Client: The target is the putative ribosomal N-acetyltransferase YdaF: MNYWQAETIRLRGVEPEDAQHFFRWNQDSERARQLDFVWPPISLSSVEGWAMEQSAQKFKDDAFHWVIETLDGQPVGSISTHDCNLRNGTFSYGVDVAEEHRGNGYAAEAIRLILRYYFEELRYHKVNVGVHSYNEASLRLHERLGFVREGALREAVYTRGRRYDMILFGMTADEFRDNESRLSARPDPR

The starting nanobody, numbered sequentially along its chain, is: QVQLVESGGGLVQAGGSLRLSCAASERTSGIVAMGWFRQAPGKEREFVAAINLYDGNIDYADSVKGRFTISRDNNKNTISLQMNSLKPEDTAVYYCAAQQIRASGIRLRPKYHWGQGTQVTVSS

Structure prediction before any mutation:
């Protein structure tokens, strides 16, 4: 069984041909605002260079970049890890699913796959995630996945003439195991 | 963090040549293009040359075409600028620049990095 396959999606490496998908996905400036910031346009040529470099990248640290695709092979989004601190056993991630594919649970499945990998295969201790206070869907998603709200960085986000908070979530390895046990209670997966 | 290290500047007589080098830190991924800009005293910084690291496409400012050649070193994040037939008008601080694409999930953002600059002086 492919470790990177879940119920409705799998995670795979970036291929050069994915440049067209990433280019298209990056045309949604309001989504960029919710997850990051509104950035200047990026040329297709630059995205092609990025995708090629990702496809050829050798392992240098524990950070990776995956494409989220449905089991029939349709690319629907991406998840990546960053701030992987081996000394403290902590990491972070960013995830998004293209607008036309939202509402199918794909982001939740992708998050659970990378959490399993980092906690069980790489022995990390804790994940940290920041969510813009106005990104209501992401707030609900992380709460539903069992993340613990740890606080807020007040007025740390600026957009459209106003300041907003960055909401801090975390999950420890033990919390991950407890959450997965509840989700799998009827059968004992061990 | 991308760090750019320039070398090769100096003083040269008109008609002479210099070769500049710029190395980007090897621990940085996502660099898709590198190039050179210059700034003479009292003037705005201007584009000189750039190379796309994915496809090798090169662009030059009109003022340096035929005299300057940008190239990359194989298997390294290093570029060079060969400057021939130098003129007093080429006197400037030359800056290495890199375009990085930073990524988180779907989100891609360009980030531009600049070196400290190296002085090129062309005397009459």
């Amino acid at each position: 069984m492919n470790y990177w396959q879940a119920e409705t999606i799998r995670l795979r490496g970036v291929e050069p041909e994915d440049a067209q998908h990433f280019f298209r996905w990056n045309q949604d400036s309001e989504r960029a605002r919710q997850l990051d910031f509104v950035w200047p346009p990026i040329s297709l040529s630059s995205v092609e260079g990025w995708a090629m470099e990702q496809s050829a990248q050798k392992f240098k640290d524990d950070a990776f970049h995956w494409v989220i695709e449905t089991l029939d092979g349709q690319p629907v989004g991406s998840i990546s890890t960053h701030d992987c601190n081996l000394r403290n056993g902590t990491f972070s991630y960013g995830v998004d699913v293209a607008e036309e594919h939202r509402g199918n649970g794909y982001a939740a499945e992708a998050i659970r796959l990378i959490l399993r990998y980092y906690f069980e295969e790489l022995r990390y201790h804790k994940v940290n995630v920041g969510v813009h206070s106005y990104n209501e869907a992401s707030l609900r998603l992380h709460e539903r996945l069992g993340f613990v709200r740890e606080g807020a960085l007040r007025e740390a986000v600026y957009t459209r003439g106003r300041r907003y908070d960055m909401i801090l979530f975390g999950m420890t390895a033990d919390e991950f195991r407890d959450n997965e046990s509840r989700l799998s209670a009827r059968p004992d997966p061990r | 963090q991308v760090q750019l290290v320039e070398s090769g500047g100096g003083l040269v007589q008109a008609g002479g040549s210099l070769r500049l080098s710029c190395a980007a830190s090897e621990r940085t991924s996502g660099i898709v293009a590198m190039g050179w800009f210059r700034q003479a005293p009292g003037k705005e910084r201007e584009f000189v040359a750039a190379i796309n690291l994915y496809d090798g496409n090169i662009d030059y400012a009109d003022s340096v075409k035929g005299r300057f050649t940008i190239s990359r070193d194989n298997n390294k994040n290093t570029i060079s600028l060969q400057m021939n037939s130098l003129k007093p008008e080429d006197t400037a601080v030359y800056y290495c620049a890199a375009q990085q694409i930073r990524a988180s999930g779907i989100r891609l953002r360009p980030k531009y990095h600049w070196g400290q600059g190296t002085q090129v002086t062309v005397s009459s």

Consultant: All structures and binding outcomes here are computed rather than measured.

Client: The first trial makes two CDR3 substitutions, G to T at position 105 and I to L at 106. G105's backbone hydrogen-bonds to the target's H65, S78 and S80, while I106 nestles against W25, G77, S78, D96 and V97. Is the binder less effective?

Consultant: Yes, predicted to be far less effective than the reference, here the starting design. No reliable pose emerges, perhaps because this snug turn has no room for reshaping.

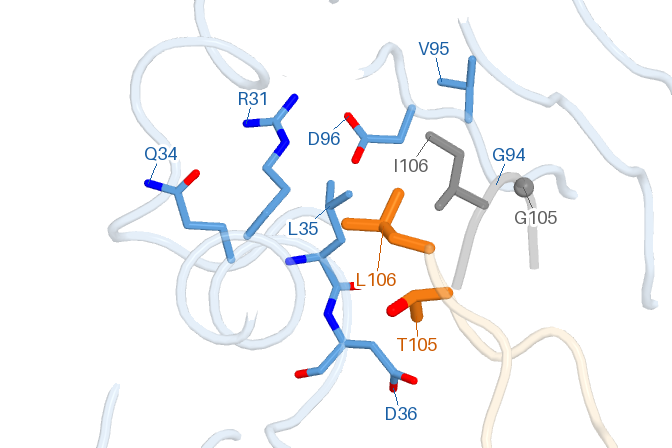
G105T and I106L overlaid on the earlier pose near the target's L35 and D96, with old side chains gray, new ones orange and target residues blue. Only one of the repeated predictions is pictured each time, with dashes for its possible hydrogen bonds; a bond that most other predictions lack is treated as absent in the text.

Client: Next come I to H at position 106 and P to L at 110, where proline rests against the target's I42. Does binding rise?

Consultant: No, predicted binding falls sharply, with no dependable pose. Burying a polar ring or losing proline's rigidity could each be responsible.

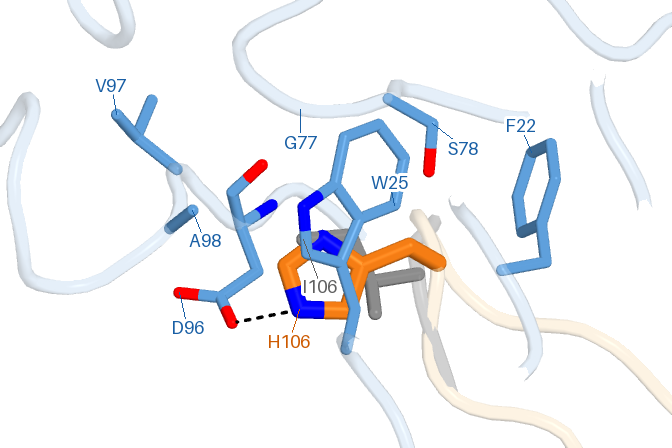
I106H beside the target's F22, W25 and D96.

Client: Is G to L at position 105, with I to L at 106, a gain or a loss at that same turn?

Consultant: Seemingly a large loss, with the pose again uncertain. Position 105 may need glycine's smallness, though both trials changing it also replace I106.

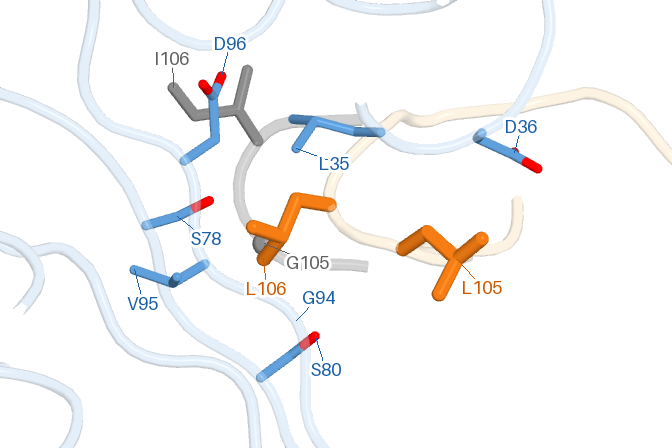
G105L and I106L near the target's S78, S80 and D96.

Client: Consider Y to D at position 54 and S to D at 104. CDR2's Y54 lies against the target's E48, G49 and M52, while S104 grazes H65, S80, H82 and G94. Is binding affected?

Consultant: It seems so: predicted binding weakens greatly, leaving no trustworthy pose. Trading an aromatic ring for a negative charge near the target's E48 is one plausible cause.

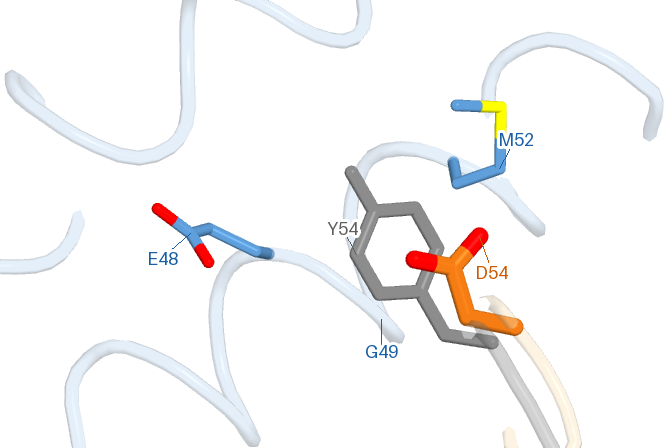
Y54D with the target's E48, G49 and M52.

Client: Predict the consequence of S to N at position 29 and N to S at 52. CDR1's S29 brushes the target's E53, and N52 hydrogen-bonds to S45.

Consultant: Probably no change in engagement. N29 still only brushes the target and S52 makes no lasting contact, so that hydrogen bond looks dispensable.

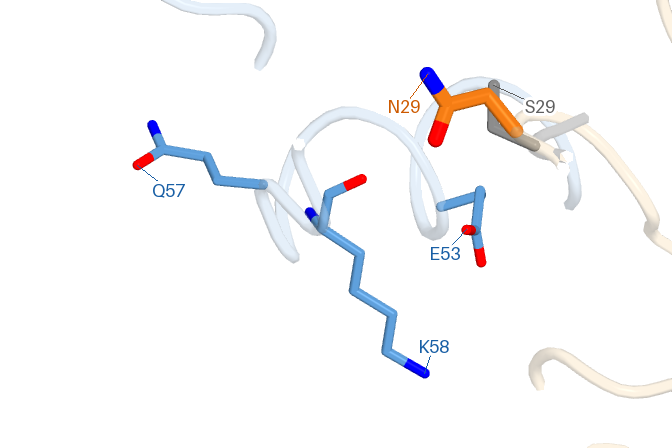
S29N near the target's E53, Q57 and K58.

Client: Take S to M at the lightly engaged position 104, with L to V at 108. L108 sits among the target's F22, N26, V47 and W50. Does the variant gain or lose affinity?

Consultant: It is predicted to lose a great deal, and no convincing pose remains. Valine may underfill that largely hydrophobic pocket, although methionine could contribute.

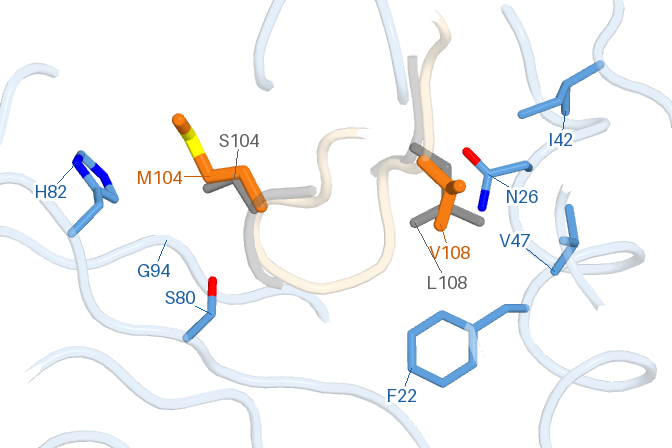
L108V and S104M with the target's F22, V47 and H82.

Client: D55 in CDR2 only skims the target's S45. Does D to L at position 55 make the binder less effective?

Consultant: No, more effective in the predictions, and this becomes the reference. L55 settles against the target's S45 and E48, although the binder's N52 loses its hydrogen bond. Leucine probably adds packing while removing a negative charge beside a glutamate.

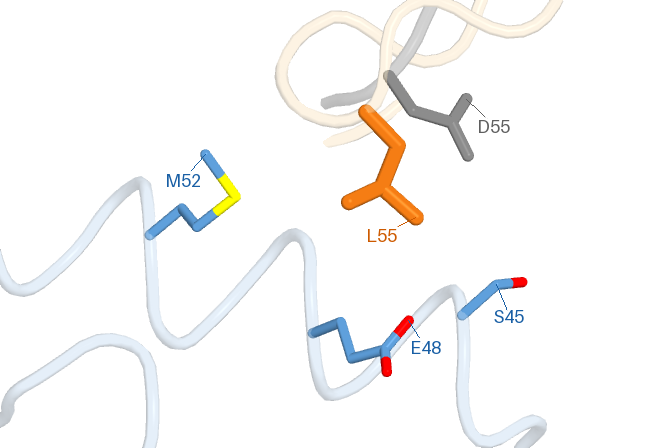
D55L beside the target's S45, E48 and M52.

Client: In this reference, R109 forms a salt bridge with the target's D36 and leans on W39. Does binding rise after R to E at position 109?

Consultant: No, predicted binding stays flat, so the reference stands. E109 keeps the W39 contact but puts like charges together at D36. The contacts don't explain why that is tolerated.

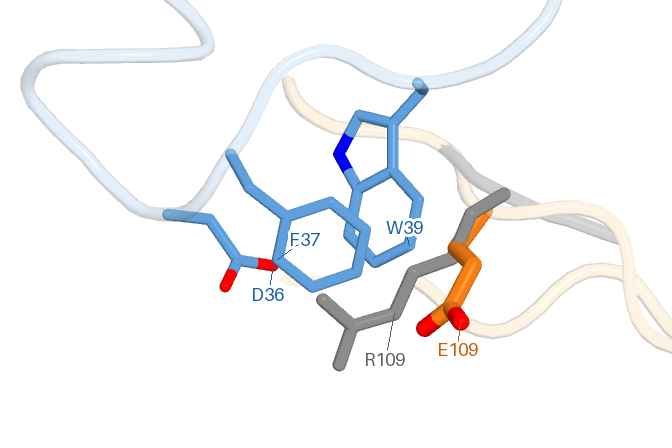
R109E near the target's D36, F37 and W39.

Client: Is S to M at the lightly engaged position 104, with R to L at 109, the salt-bridging arginine, a gain or a loss?

Consultant: Seemingly a loss. M104 reaches the target's H82 and L109 keeps W39, but the binder's L55, I106 and R107 shed some contacts. Since glutamate is tolerated at 109, the missing salt bridge is an unlikely explanation by itself.

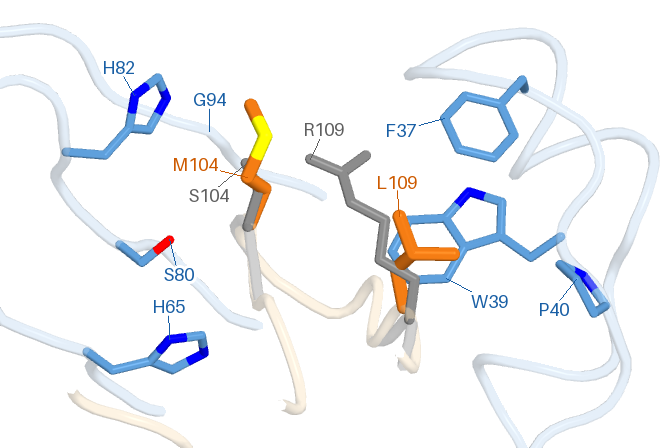
S104M and R109L with the target's H82 and W39.

Client: Does L to F at position 108, in the pocket lined by the target's F22, N26, V47 and W50, affect binding?

Consultant: It seems to: predicted binding weakens. F108 keeps those neighbours and adds I42, so extra contact is no guarantee. The rigid ring may fit less comfortably than leucine.

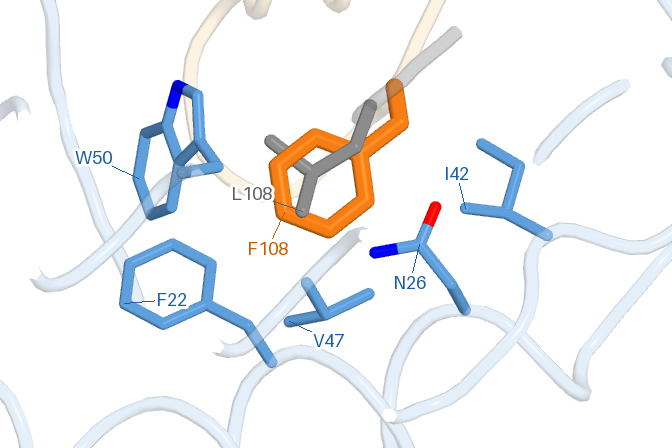
L108F among the target's F22, N26, I42, V47 and W50.

Client: Predict the consequence of E to Y at position 26 and I to L at 101. The binder's E26 has no stable contact here, and I101 meets the target's I42 and W50.

Consultant: Probably stronger engagement, and both substitutions join the reference. Y26 makes no lasting contact, L101 lies against the target's S46, V47 and W50, and the binder's Y54 gains a hydrogen bond to E53. Leucine may suit that helix face better, but neither substitution is tested alone.

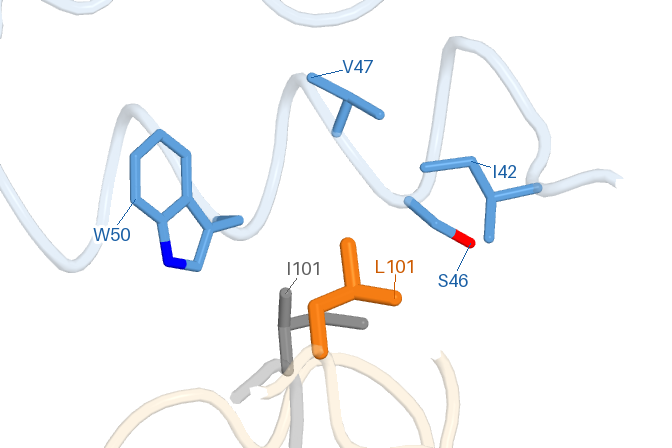
I101L with the target's I42, S46, V47 and W50.

Client: Now take I to D at position 31 and R to Y at 107. I31 grazes the target's E53, while R107 lies along L35 and W39 and salt-bridges to D36. Is affinity gained or lost?

Consultant: Predicted affinity drops steeply, without a credible pose. Aspartate may repel the target's E53, and tyrosine cannot replace the salt bridge.

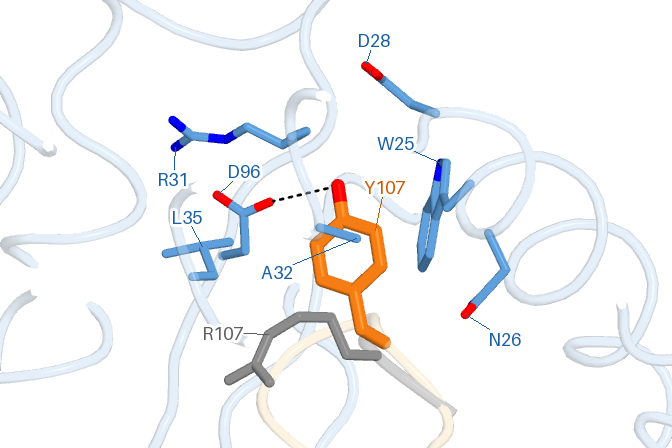
R107Y near the target's W25, L35 and D96.

Client: S29 brushes the target's E53 and Q54, and N52 now hydrogen-bonds to the backbone of S45. Do S to Q at position 29 and N to Q at 52 make the binder less effective?

Consultant: No, about equally effective by prediction, so the reference stays. Both glutamines make only glancing contact, again suggesting that these positions accept other polar residues.

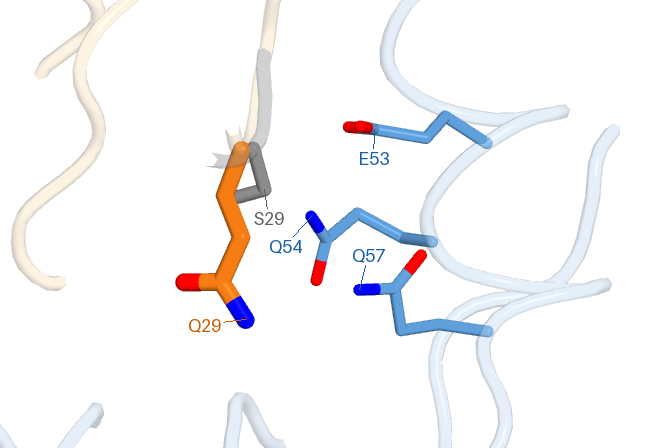
S29Q near the target's E53, Q54 and Q57.

Client: Does binding rise after R to N at position 107 alone, replacing the partner of the target's D36?

Consultant: No, it is predicted to fall. N107 touches the target's A32 instead of L35, D36 and W39. It probably lacks both the reach and the charge.

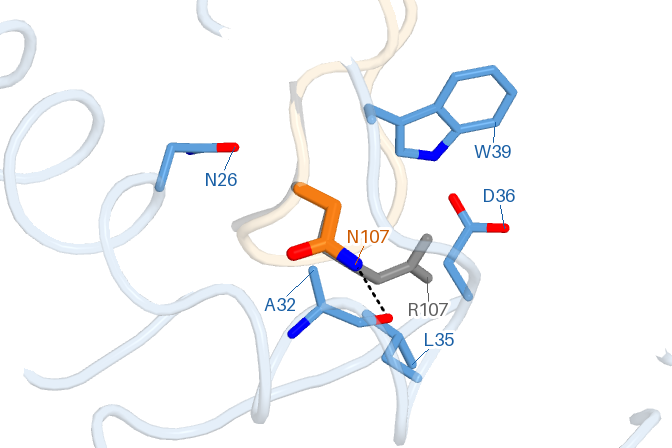
N107 in the R107N variant, near the target's A32, L35 and D36.

Client: Is R to F at position 107, the same salt-bridging site, a gain or a loss?

Consultant: Seemingly a loss. F107 contacts the target's N26, R31, A32 and L35, but forms no salt bridge. With asparagine also weaker in the predictions, bulk apparently cannot stand in for arginine's long, charged side chain.

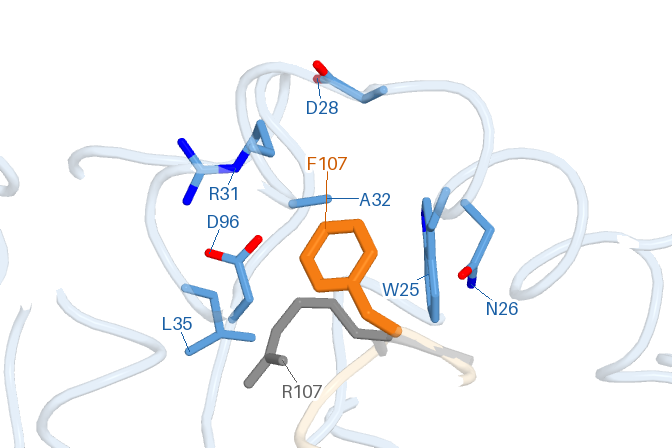
R107F beside the target's N26, R31, A32 and L35.

Client: Consider Y to I at position 54 and L to I at 108. Y54 covers the target's G49 and M52 and hydrogen-bonds to E53, while L108 fills its pocket beside F22 and W50. Is binding affected?

Consultant: It seems so: predicted binding weakens severely, and the pose is unresolved. Isoleucine cannot make tyrosine's side-chain hydrogen bond, and its branching near the backbone may suit the pocket poorly. Either could matter.

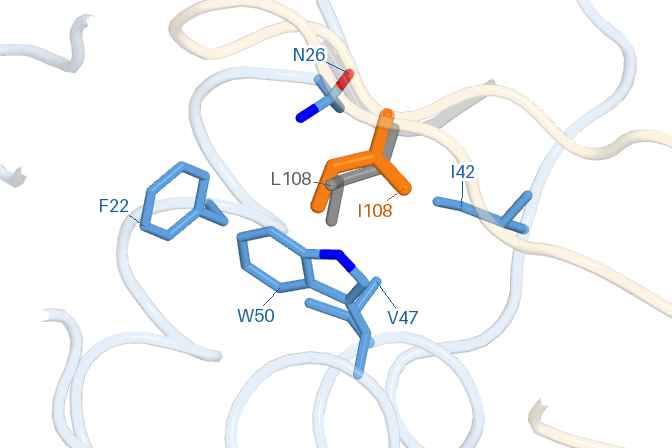
L108I among the target's F22, I42, V47 and W50.

Client: Predict the consequence of S to L at position 29, which skims the target's E53 and Q54, with L to F at 108, in the hydrophobic pocket.

Consultant: Probably much weaker engagement. L29 reaches the target's K58 and F59, and F108 keeps its pocket neighbours, but the binder's R107 loses W39 and R109 loses F37. Phenylalanine is already unfavorable alone in an earlier reference, though the contacts don't explain this larger drop.

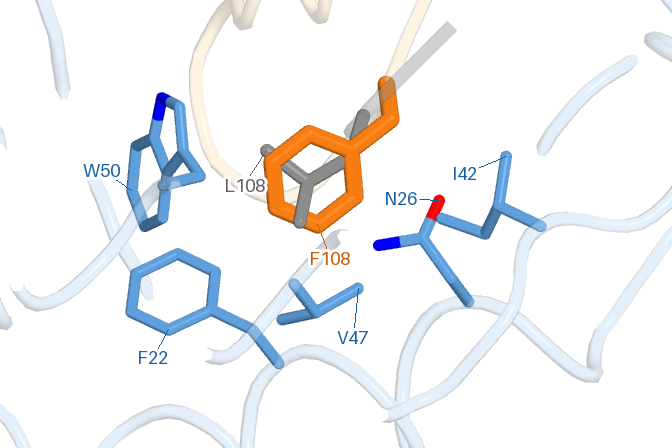
L108F with the target's F22, N26, V47 and W50.

Client: Which design is best overall?

Consultant: The one with E to Y at position 26, D to L at 55 and I to L at 101, predicted to bind far better than the start, with a confidently modelled interface: QVQLVESGGGLVQAGGSLRLSCAASYRTSGIVAMGWFRQAPGKEREFVAAINLYLGNIDYADSVKGRFTISRDNNKNTISLQMNSLKPEDTAVYYCAAQQLRASGIRLRPKYHWGQGTQVTVSS

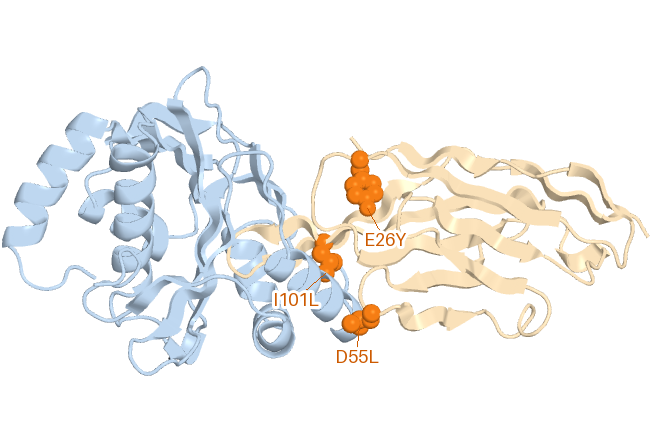
The final complex, with the target pale blue, the binder pale orange and side chains that differ from the start as orange spheres.

Client: What does this target want from a binder?

Consultant: The predictions favor a closely fitted CDR3. That means leucine at 108 for the pocket around the target's F22, V47 and W50, and arginine at 107 for its acidic D36. The binder's G105, I106 and P110 look worth keeping, as does the aromatic Y54, though these are only changed in pairs.

Along the target's helix from S45 to E53, the predictions favor leucine over aspartate at binder position 55, and probably leucine at 101. Positions 29 and 52 accept other polar residues, and 109 tolerates glutamate. The things to avoid are enlarging the turn at 105, reshaping the side chain at 108, removing the charge at 107, and placing acidic residues beside the target's E48 and E53.